Q: The target is the bacterial rRNA small subunit methyltransferase F RNA-binding PUA-like domain-containing protein, possibly just one domain of it.

Target sequence: MLGYLLERFGIAPSNFNGYEMLETGKSWWLLRKSSHLERTSGFKVFACGMKAFQKVGQFIKPTTRLMQLFGREATRAVMEITGEELRSLAKGEGIPCNLQVENGYVLLRMYGRYDLGLGLLIGGRVQLQIRKTDLQQISIEP

Starting minibinder, 64 residues: ERMYITKKGNIVIIEIIDDDGEIQFLAKFELLPGSSVEDVLEYLESLGLNVDDYDIIKLFKEEN

In silico complex, binder last:
């Protein structure tokens, strides 16, 4: 799965040096390495991990949490959008996308720094893949 | 999303659960003398989790 992040989004695998990937069912989890945790805490760590990927049909979808934490390191499949485009997406409308990537997930970004979450690129158009509740939790200021 | 913080004695369990009931984050810790739940939360923020983004639910139990 780290190869997917590198190839699709340009996120270097070195960003995950403190983590291990565990596959379970249709999901992949990033688990924090315990030896690293012992160096930085006054407590013992039995487990610390987050869901990072989920299989959705034929696509592998990064979770919103993964992209909110590591999306700033992305150099590919990043679509800059305007407030007007976000409003269109929120209404369920597709927007045109000129990214030179294969069909699949793209990272939606505003003002060069607010990583909102994912869109799905199919046939030159992107549809929103962010839950309304997750989108409402994002504070964005120009 | 909601963050559940369960504490029983020195054991702290932290779960982030989405609106569909799916667990998105799981952590389990044992507090050592002189540490607290706040220290655990500071550690999680150092990993990139902003605890202020969640509706926090605390489930604390005393040991018998």
């Amino acid at each position: 799965m780290l190869g997917y992040l590198l190839e699709r989004f340009g996120i270097a695998p070195s960003n995950f040096n403190g983590y291990e990937m565990l596959e379970t069912g249709k999901s992949w989890w990033l688990l924090r390495k315990s030896s690293h945790l012992e160096r930085t805490s006054g407590f013992k760590v039995f487990a610390c991990g987050m869901k990072a990927f989920q299989k959705v049909g034929q696509f592998i979808k990064p979770t919103t949490r993964l992209m909110q934490l590591f999306g700033r390191e992305a150099t590919r499949a990043v679509m800059e959008i305007t407030g007007e485009e976000l409003r269109s997406l929120a209404k369920g409308e597709g927007i045109p996308c000129n990214l030179q990537v294969e069909n699949g997930y793209v990272l939606l970004r505003m003002y060069g720094r607010y990583d909102l979450g994912l869109g799905l690129l199919i046939g030159g158009r992107v549809q929103l893949q962010i839950r309304k509740t997750d989108l409402q939790q994002i504070s964005i200021e120009p | 999303e909601r963050m559940y913080i369960t504490k029983k004695g020195n054991i702290v369990i932290i779960e982030i659960i989405d609106d569909d009931g799916e667990i998105q984050f799981l952590a389990k810790f044992e507090l050592l003398p002189g540490s607290s739940v706040e220290d655990v939360l500071e550690y999680l923020e150092s990993l990139g989790l902003n605890v202020d983004d969640y509706d926090i639910i605390k489930l604390f139990k005393e040991e018998n």

What is the site like?

A: The binder's third strand pairs with the target's backbone between Lys44 and Lys51, and its first helix covers target Phe43. Target Lys51, Arg65 and Arg131 form salt bridges with acidic binder residues. All structures and effects on binding here are computed, not measured.

Q: Is glutamate in place of binder Leu47 a gain-of-affinity replacement?

A: No, predicted affinity is about the same. The helix leucine only grazes the target, while glutamate forms a salt bridge with target Arg32. The cost of desolvating the charges may cancel the benefit. The parent sequence, meaning the best design so far, stays.

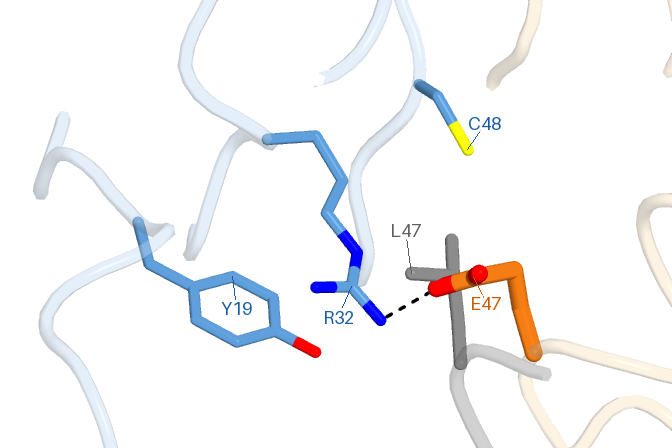
Glutamate (orange) in place of Leu47 (gray), with target Tyr19, Arg32 and Cys48 in blue. Only one of the repeated predictions is pictured each time, with dashes for its possible hydrogen bonds; the text counts only contacts that most of the models share.

Q: Does serine in place of Leu26, with isoleucine in place of Leu32, weaken binding?

A: Yes, it is predicted to. The leucines make backbone hydrogen bonds to target Gly49 and Gly42, respectively, and Leu32 also rests against target Phe43. This design cannot be placed reliably on the target, and neither replacement can be blamed individually.

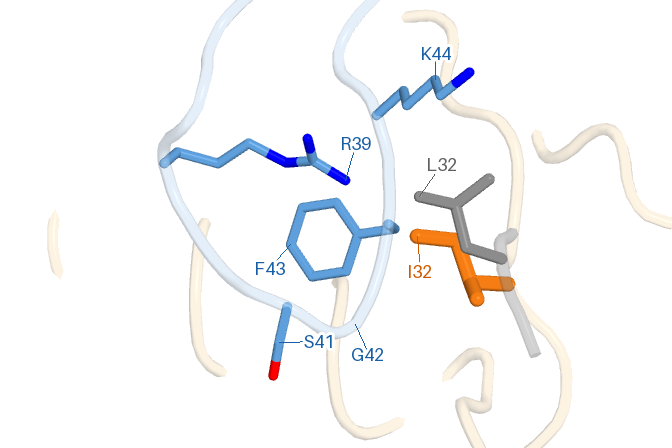
Isoleucine in place of Leu32, with target Gly42 and Phe43.

Q: Verdict on tyrosine in place of Leu26?

A: Beneficial, by prediction. This strand position keeps its backbone bond to target Gly49, and the ring adds packing against target Ala47, which probably explains the gain. Tyr26 joins the parent sequence.

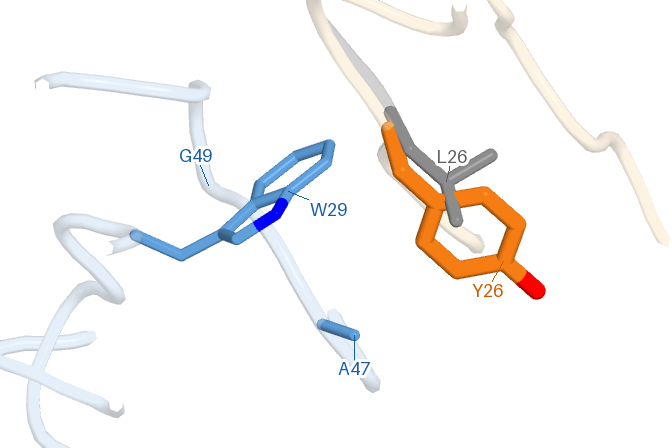
Tyrosine in place of Leu26, with target Trp29, Ala47 and Gly49.

Q: Would you keep or drop the design with glycine in place of Lys28?

A: Drop it; modelled binding suffers. Lysine lies against target Phe46 and pairs with the backbone there and at target Ala47. With glycine, no dependable binding arrangement emerges. Lost packing or a looser strand may be responsible in this sequence.

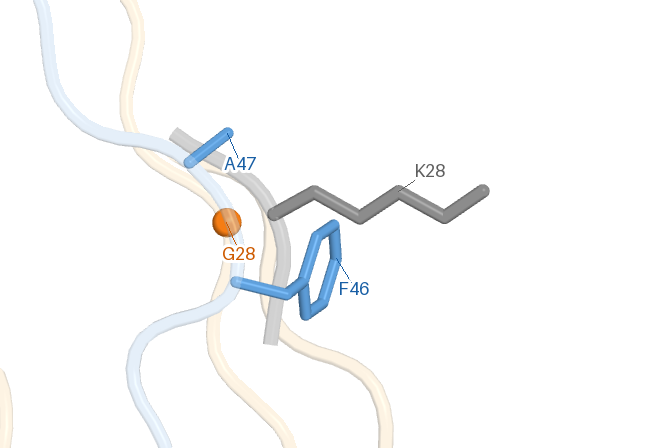
Glycine in place of Lys28, with target Phe46 and Ala47.

Q: Should arginine in place of Glu22, plus leucine in place of Lys28, bind worse than the parent sequence?

A: Yes, far worse in the prediction, with no trustworthy placement. Loop residue Glu22 forms a salt bridge with target Lys51, which arginine could turn into repulsion. The side chain over target Phe46 changes too, so the cause is unresolved.

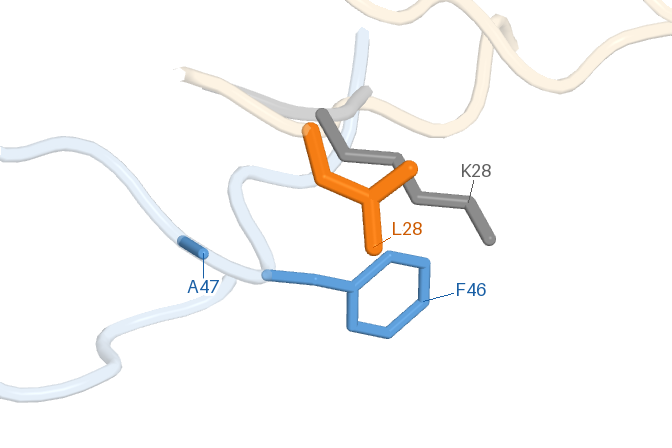
Leucine in place of Lys28, with target Phe46 and Ala47.

Q: Does tyrosine in place of Leu32 gain affinity?

A: No, computed affinity is essentially unchanged, so leucine stays. Tyrosine preserves this loop's contacts with target Gly42 and Phe43 and extends them to target Ser41 and Lys44. Covering more surface is apparently not enough here.

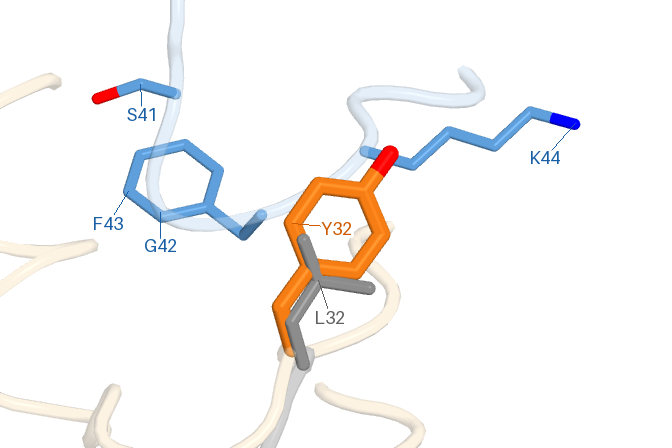
Tyrosine in place of Leu32, with target Ser41, Gly42, Phe43 and Lys44.

Q: Does lysine in place of Ile23 weaken binding?

A: No, predicted binding looks unaffected. The loop isoleucine brushes target Trp29 and Lys51, whereas lysine settles against that tryptophan. Lysine often suits an aromatic face, but shows no clear advantage here and is not adopted.

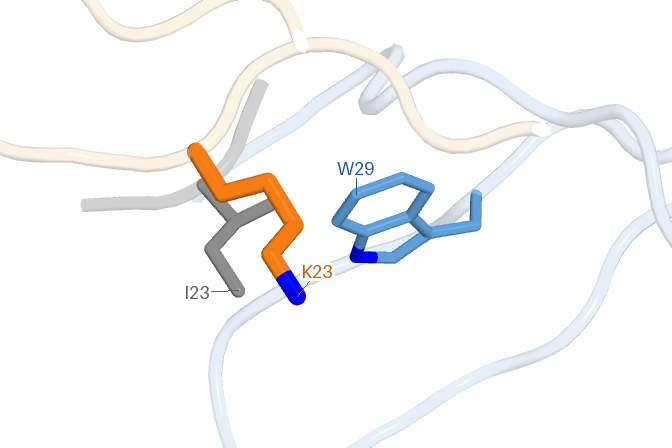
Lysine in place of Ile23, with target Trp29.

Q: Verdict on tyrosine in place of Leu32 together with tryptophan in place of Leu49?

A: Beneficial in the model, and both carry forward. Leu49 hardly reaches target Arg65, but tryptophan spreads from its loop across target Met50, Arg65 and Leu69, whose side chains suit a broad ring. Binder Gly48 gains a backbone hydrogen bond to that arginine, while binder Glu1 and Tyr54 lose their salt bridge and packing with it. Tyr32 repeats contacts that are neutral alone, so tryptophan probably drives the gain, perhaps with the tyrosine's help.

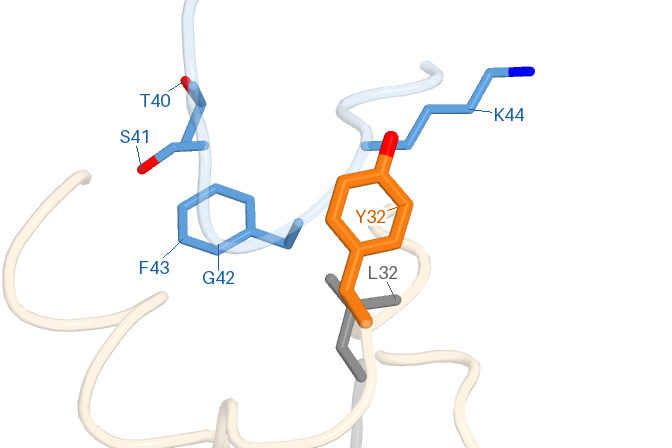
Tyrosine in place of Leu32, with target Thr40 through Lys44.

Q: Keep or drop lysine in place of Ala27 with asparagine in place of Ser35?

A: Drop it; expected binding falls sharply, and the binder's position becomes uncertain. Ala27 sits against target Cys48, and loop residue Ser35 hydrogen-bonds to the backbone of target Gly42. Either larger side chain might disrupt a close fit.

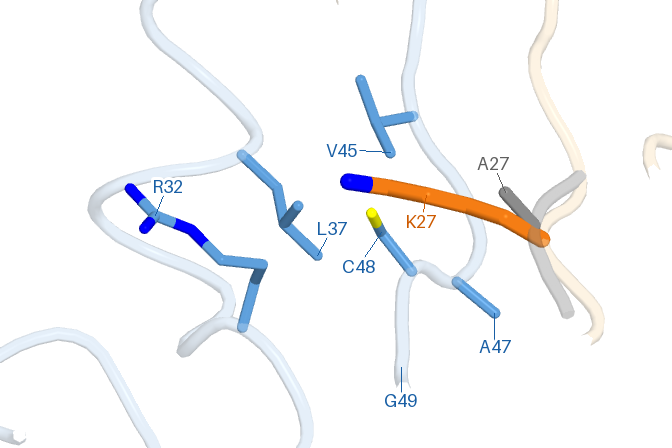
Lysine in place of Ala27, laid onto the parent's pose, with target Val45, Ala47 and Cys48.

Q: Should tyrosine in place of Glu30, with phenylalanine in place of Leu47, bind worse than the parent sequence?

A: No, it is predicted to bind about equally, and neither is retained. Tyrosine reproduces glutamate's backbone bond to target Lys44 and its packing against target Phe46. Phenylalanine reaches target Arg32, again a contact without evident benefit.

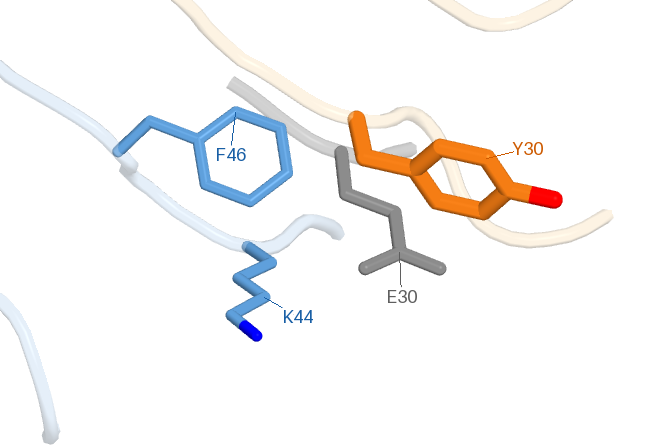
Tyrosine in place of Glu30, with target Lys44 and Phe46.

Q: Is tyrosine in place of Val40 a gain-of-affinity replacement?

A: No, it greatly reduces predicted affinity. Either residue contacts target Phe43 from the helix, but binder Asp39 now loses that ring, and binder Gly48 loses its bond to target Arg65. Binder Glu1 also nears the like-charged target Asp134. The added bulk may shift the binder, and new packing of its Ile11 against target Phe46 does not compensate.

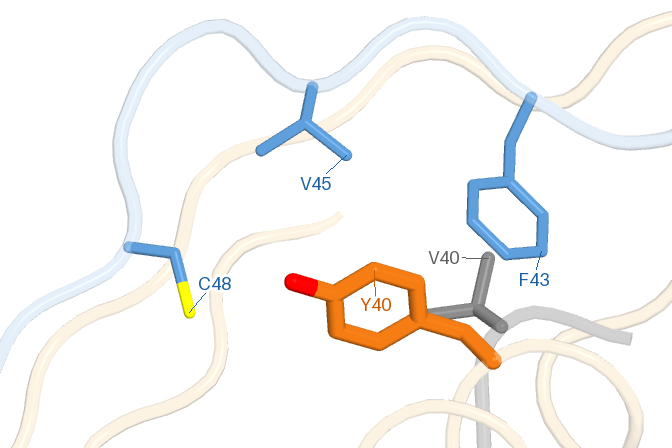
Tyrosine in place of Val40, with target Phe43, Val45 and Cys48.

Q: Does valine in place of Gln24 weaken binding?

A: No, modelled binding holds steady. This strand position bonds to target Lys51 backbone to backbone, which valine does as well. Glutamine stays.

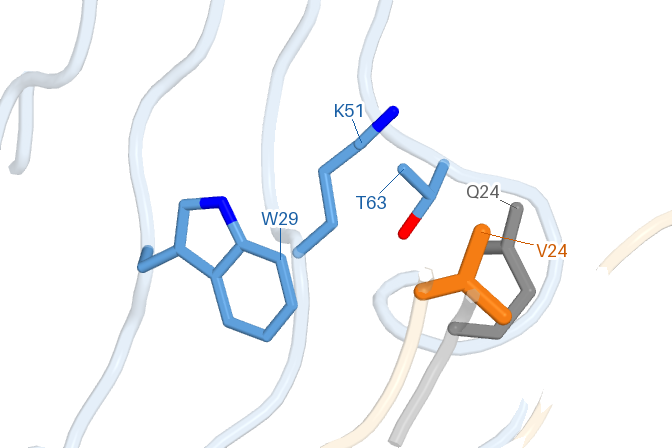
Valine in place of Gln24, with target Trp29, Lys51 and Thr63.

Q: Verdict on aspartate in place of Glu1 plus glycine in place of Lys28?

A: Beneficial, as computed, and both enter the parent sequence. On the first strand, Glu1 has no steady partner, while aspartate forms a salt bridge with target Arg131 despite the nearby target Asp134. Gly28 preserves the backbone pairing. Target Phe46 loses packing from binder positions 28 and 30 and instead meets binder Ile11 and Ile13, perhaps because glycine makes room. Glycine alone hurts the earlier parent, so the gain may depend on aspartate or on the intervening replacements.

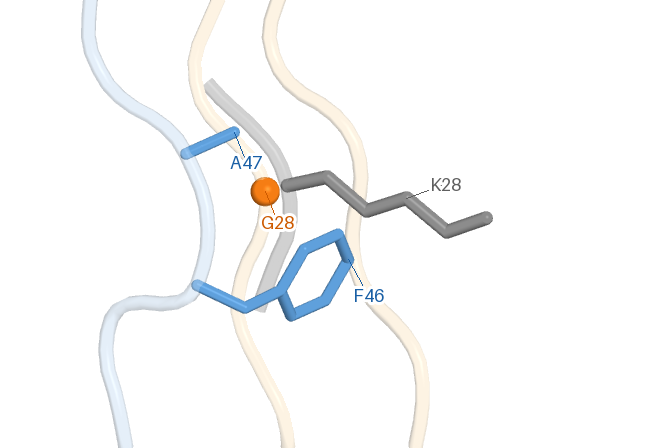
Glycine in place of Lys28, with target Phe46 and Ala47.

Q: Would you keep or drop tryptophan in place of Gln24?

A: Drop it; predicted binding suffers. The backbone bond to target Lys51 survives, but side-chain packing moves from there to target Arg65, which also gains a salt bridge with binder Asp1. Meanwhile binder Phe25 loses target Gly49 and Met50, and binder Ala27 loses target Cys48, suggesting that the large ring unsettles the strand.

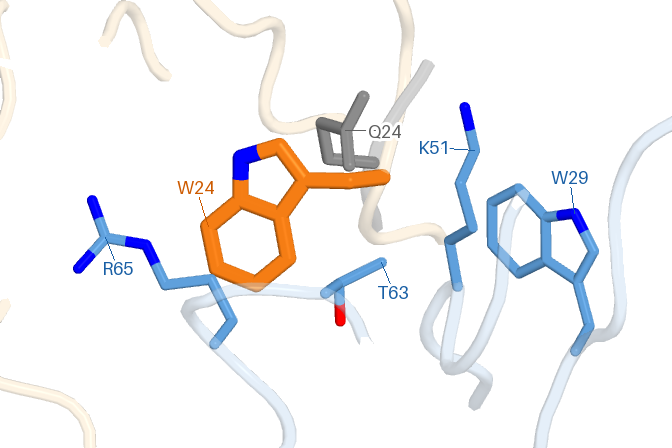
Tryptophan in place of Gln24, with target Trp29, Lys51, Thr63 and Arg65.

Q: Should threonine in place of Asp53 bind worse than the parent sequence?

A: No, it is expected to bind better, and it carries forward. The loop aspartate simply rests against target Gln137. Threonine, offering both a hydroxyl and a methyl group, hydrogen-bonds to that residue and contacts target Gln136. Binder Asn50 adds a backbone bond to target Gln137. These gains seem to outweigh binder Phe25 losing target Gly49 and Met50.

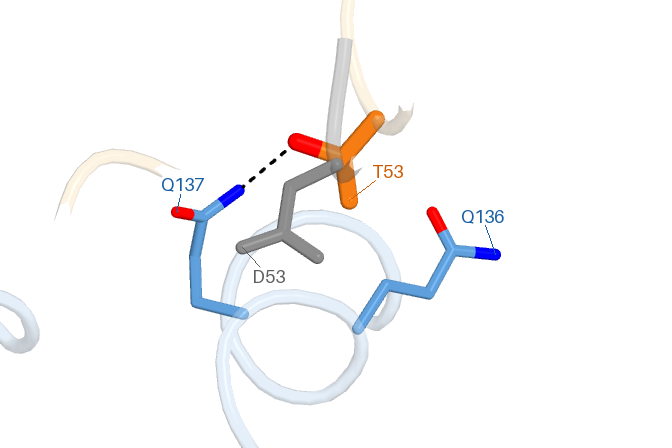
Threonine in place of Asp53, with target Gln136 and Gln137.

Q: In this parent sequence, does tryptophan in place of Gln24 gain affinity?

A: No, computed affinity drops steeply. Tryptophan keeps the backbone bond and touches both target Lys51 and Arg65. However, binder Trp49 loses that arginine, binder Ile23 loses target Trp29, and binder Asn50 loses its backbone bond to target Gln137. Again, the ring appears to make its contacts at the expense of others.

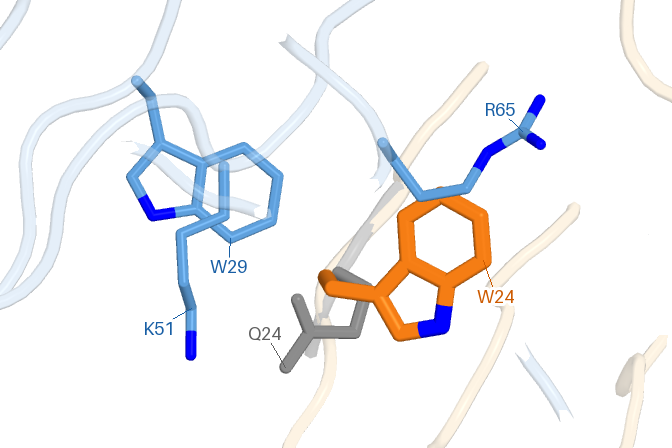
Tryptophan in place of Gln24, with target Trp29, Lys51 and Arg65.

Q: Does glutamate in place of Ala27, with tyrosine in place of Asp39, weaken binding?

A: Yes, severely in the prediction, which yields no reliable complex. Ala27 fits against target Cys48, and helix residue Asp39 against target Phe43. A buried charge or a crowded helix could explain it, but the two are not separated.

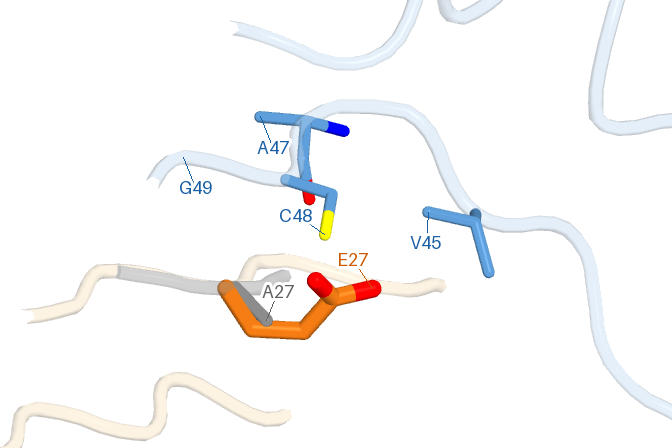
Glutamate in place of Ala27, with target Val45, Ala47, Cys48 and Gly49.

Q: Which design is best overall?

A: The one carrying Asp1, Tyr26, Gly28, Tyr32, Trp49 and Thr53. It is predicted to bind far better than the start, with a confidently modelled interface.

Its sequence: DRMYITKKGNIVIIEIIDDDGEIQFYAGFELYPGSSVEDVLEYLESLGWNVDTYDIIKLFKEEN

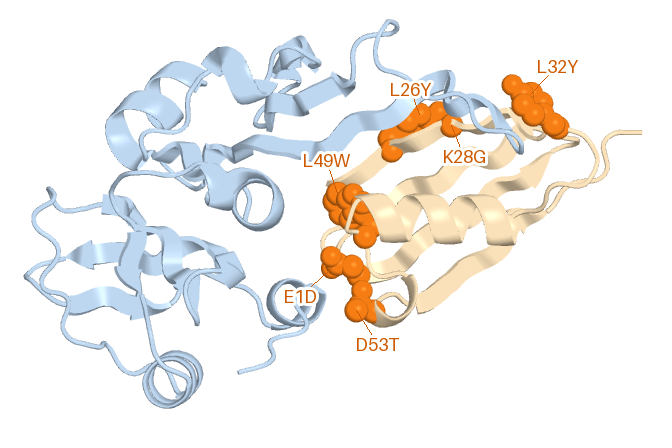
The final complex, with the target pale blue, the binder pale orange and side chains that differ from the start as orange spheres.

Q: What does this target want from a binder?

A: The predictions favor a strand that pairs with the target's backbone through binder positions 24, 26, 28 and 30, with tyrosine at 26. Binder Phe29, Val40 and Tyr43 give target Phe43 a hydrophobic surround. In the loops, they favor a large aromatic at 49, alongside Tyr32, and a small, neutral hydrogen-bonding residue at 53. Glycine at 28 is favored only in context, with Asp1 present and binder isoleucines covering target Phe46.

They argue against bulky rings at 24 and 40. Less certainly, since these replacements come in pairs, they disfavor long charged residues at 27 and charge reversal at 22. Extra contacts from 23 or 47 bring no clear predicted gain.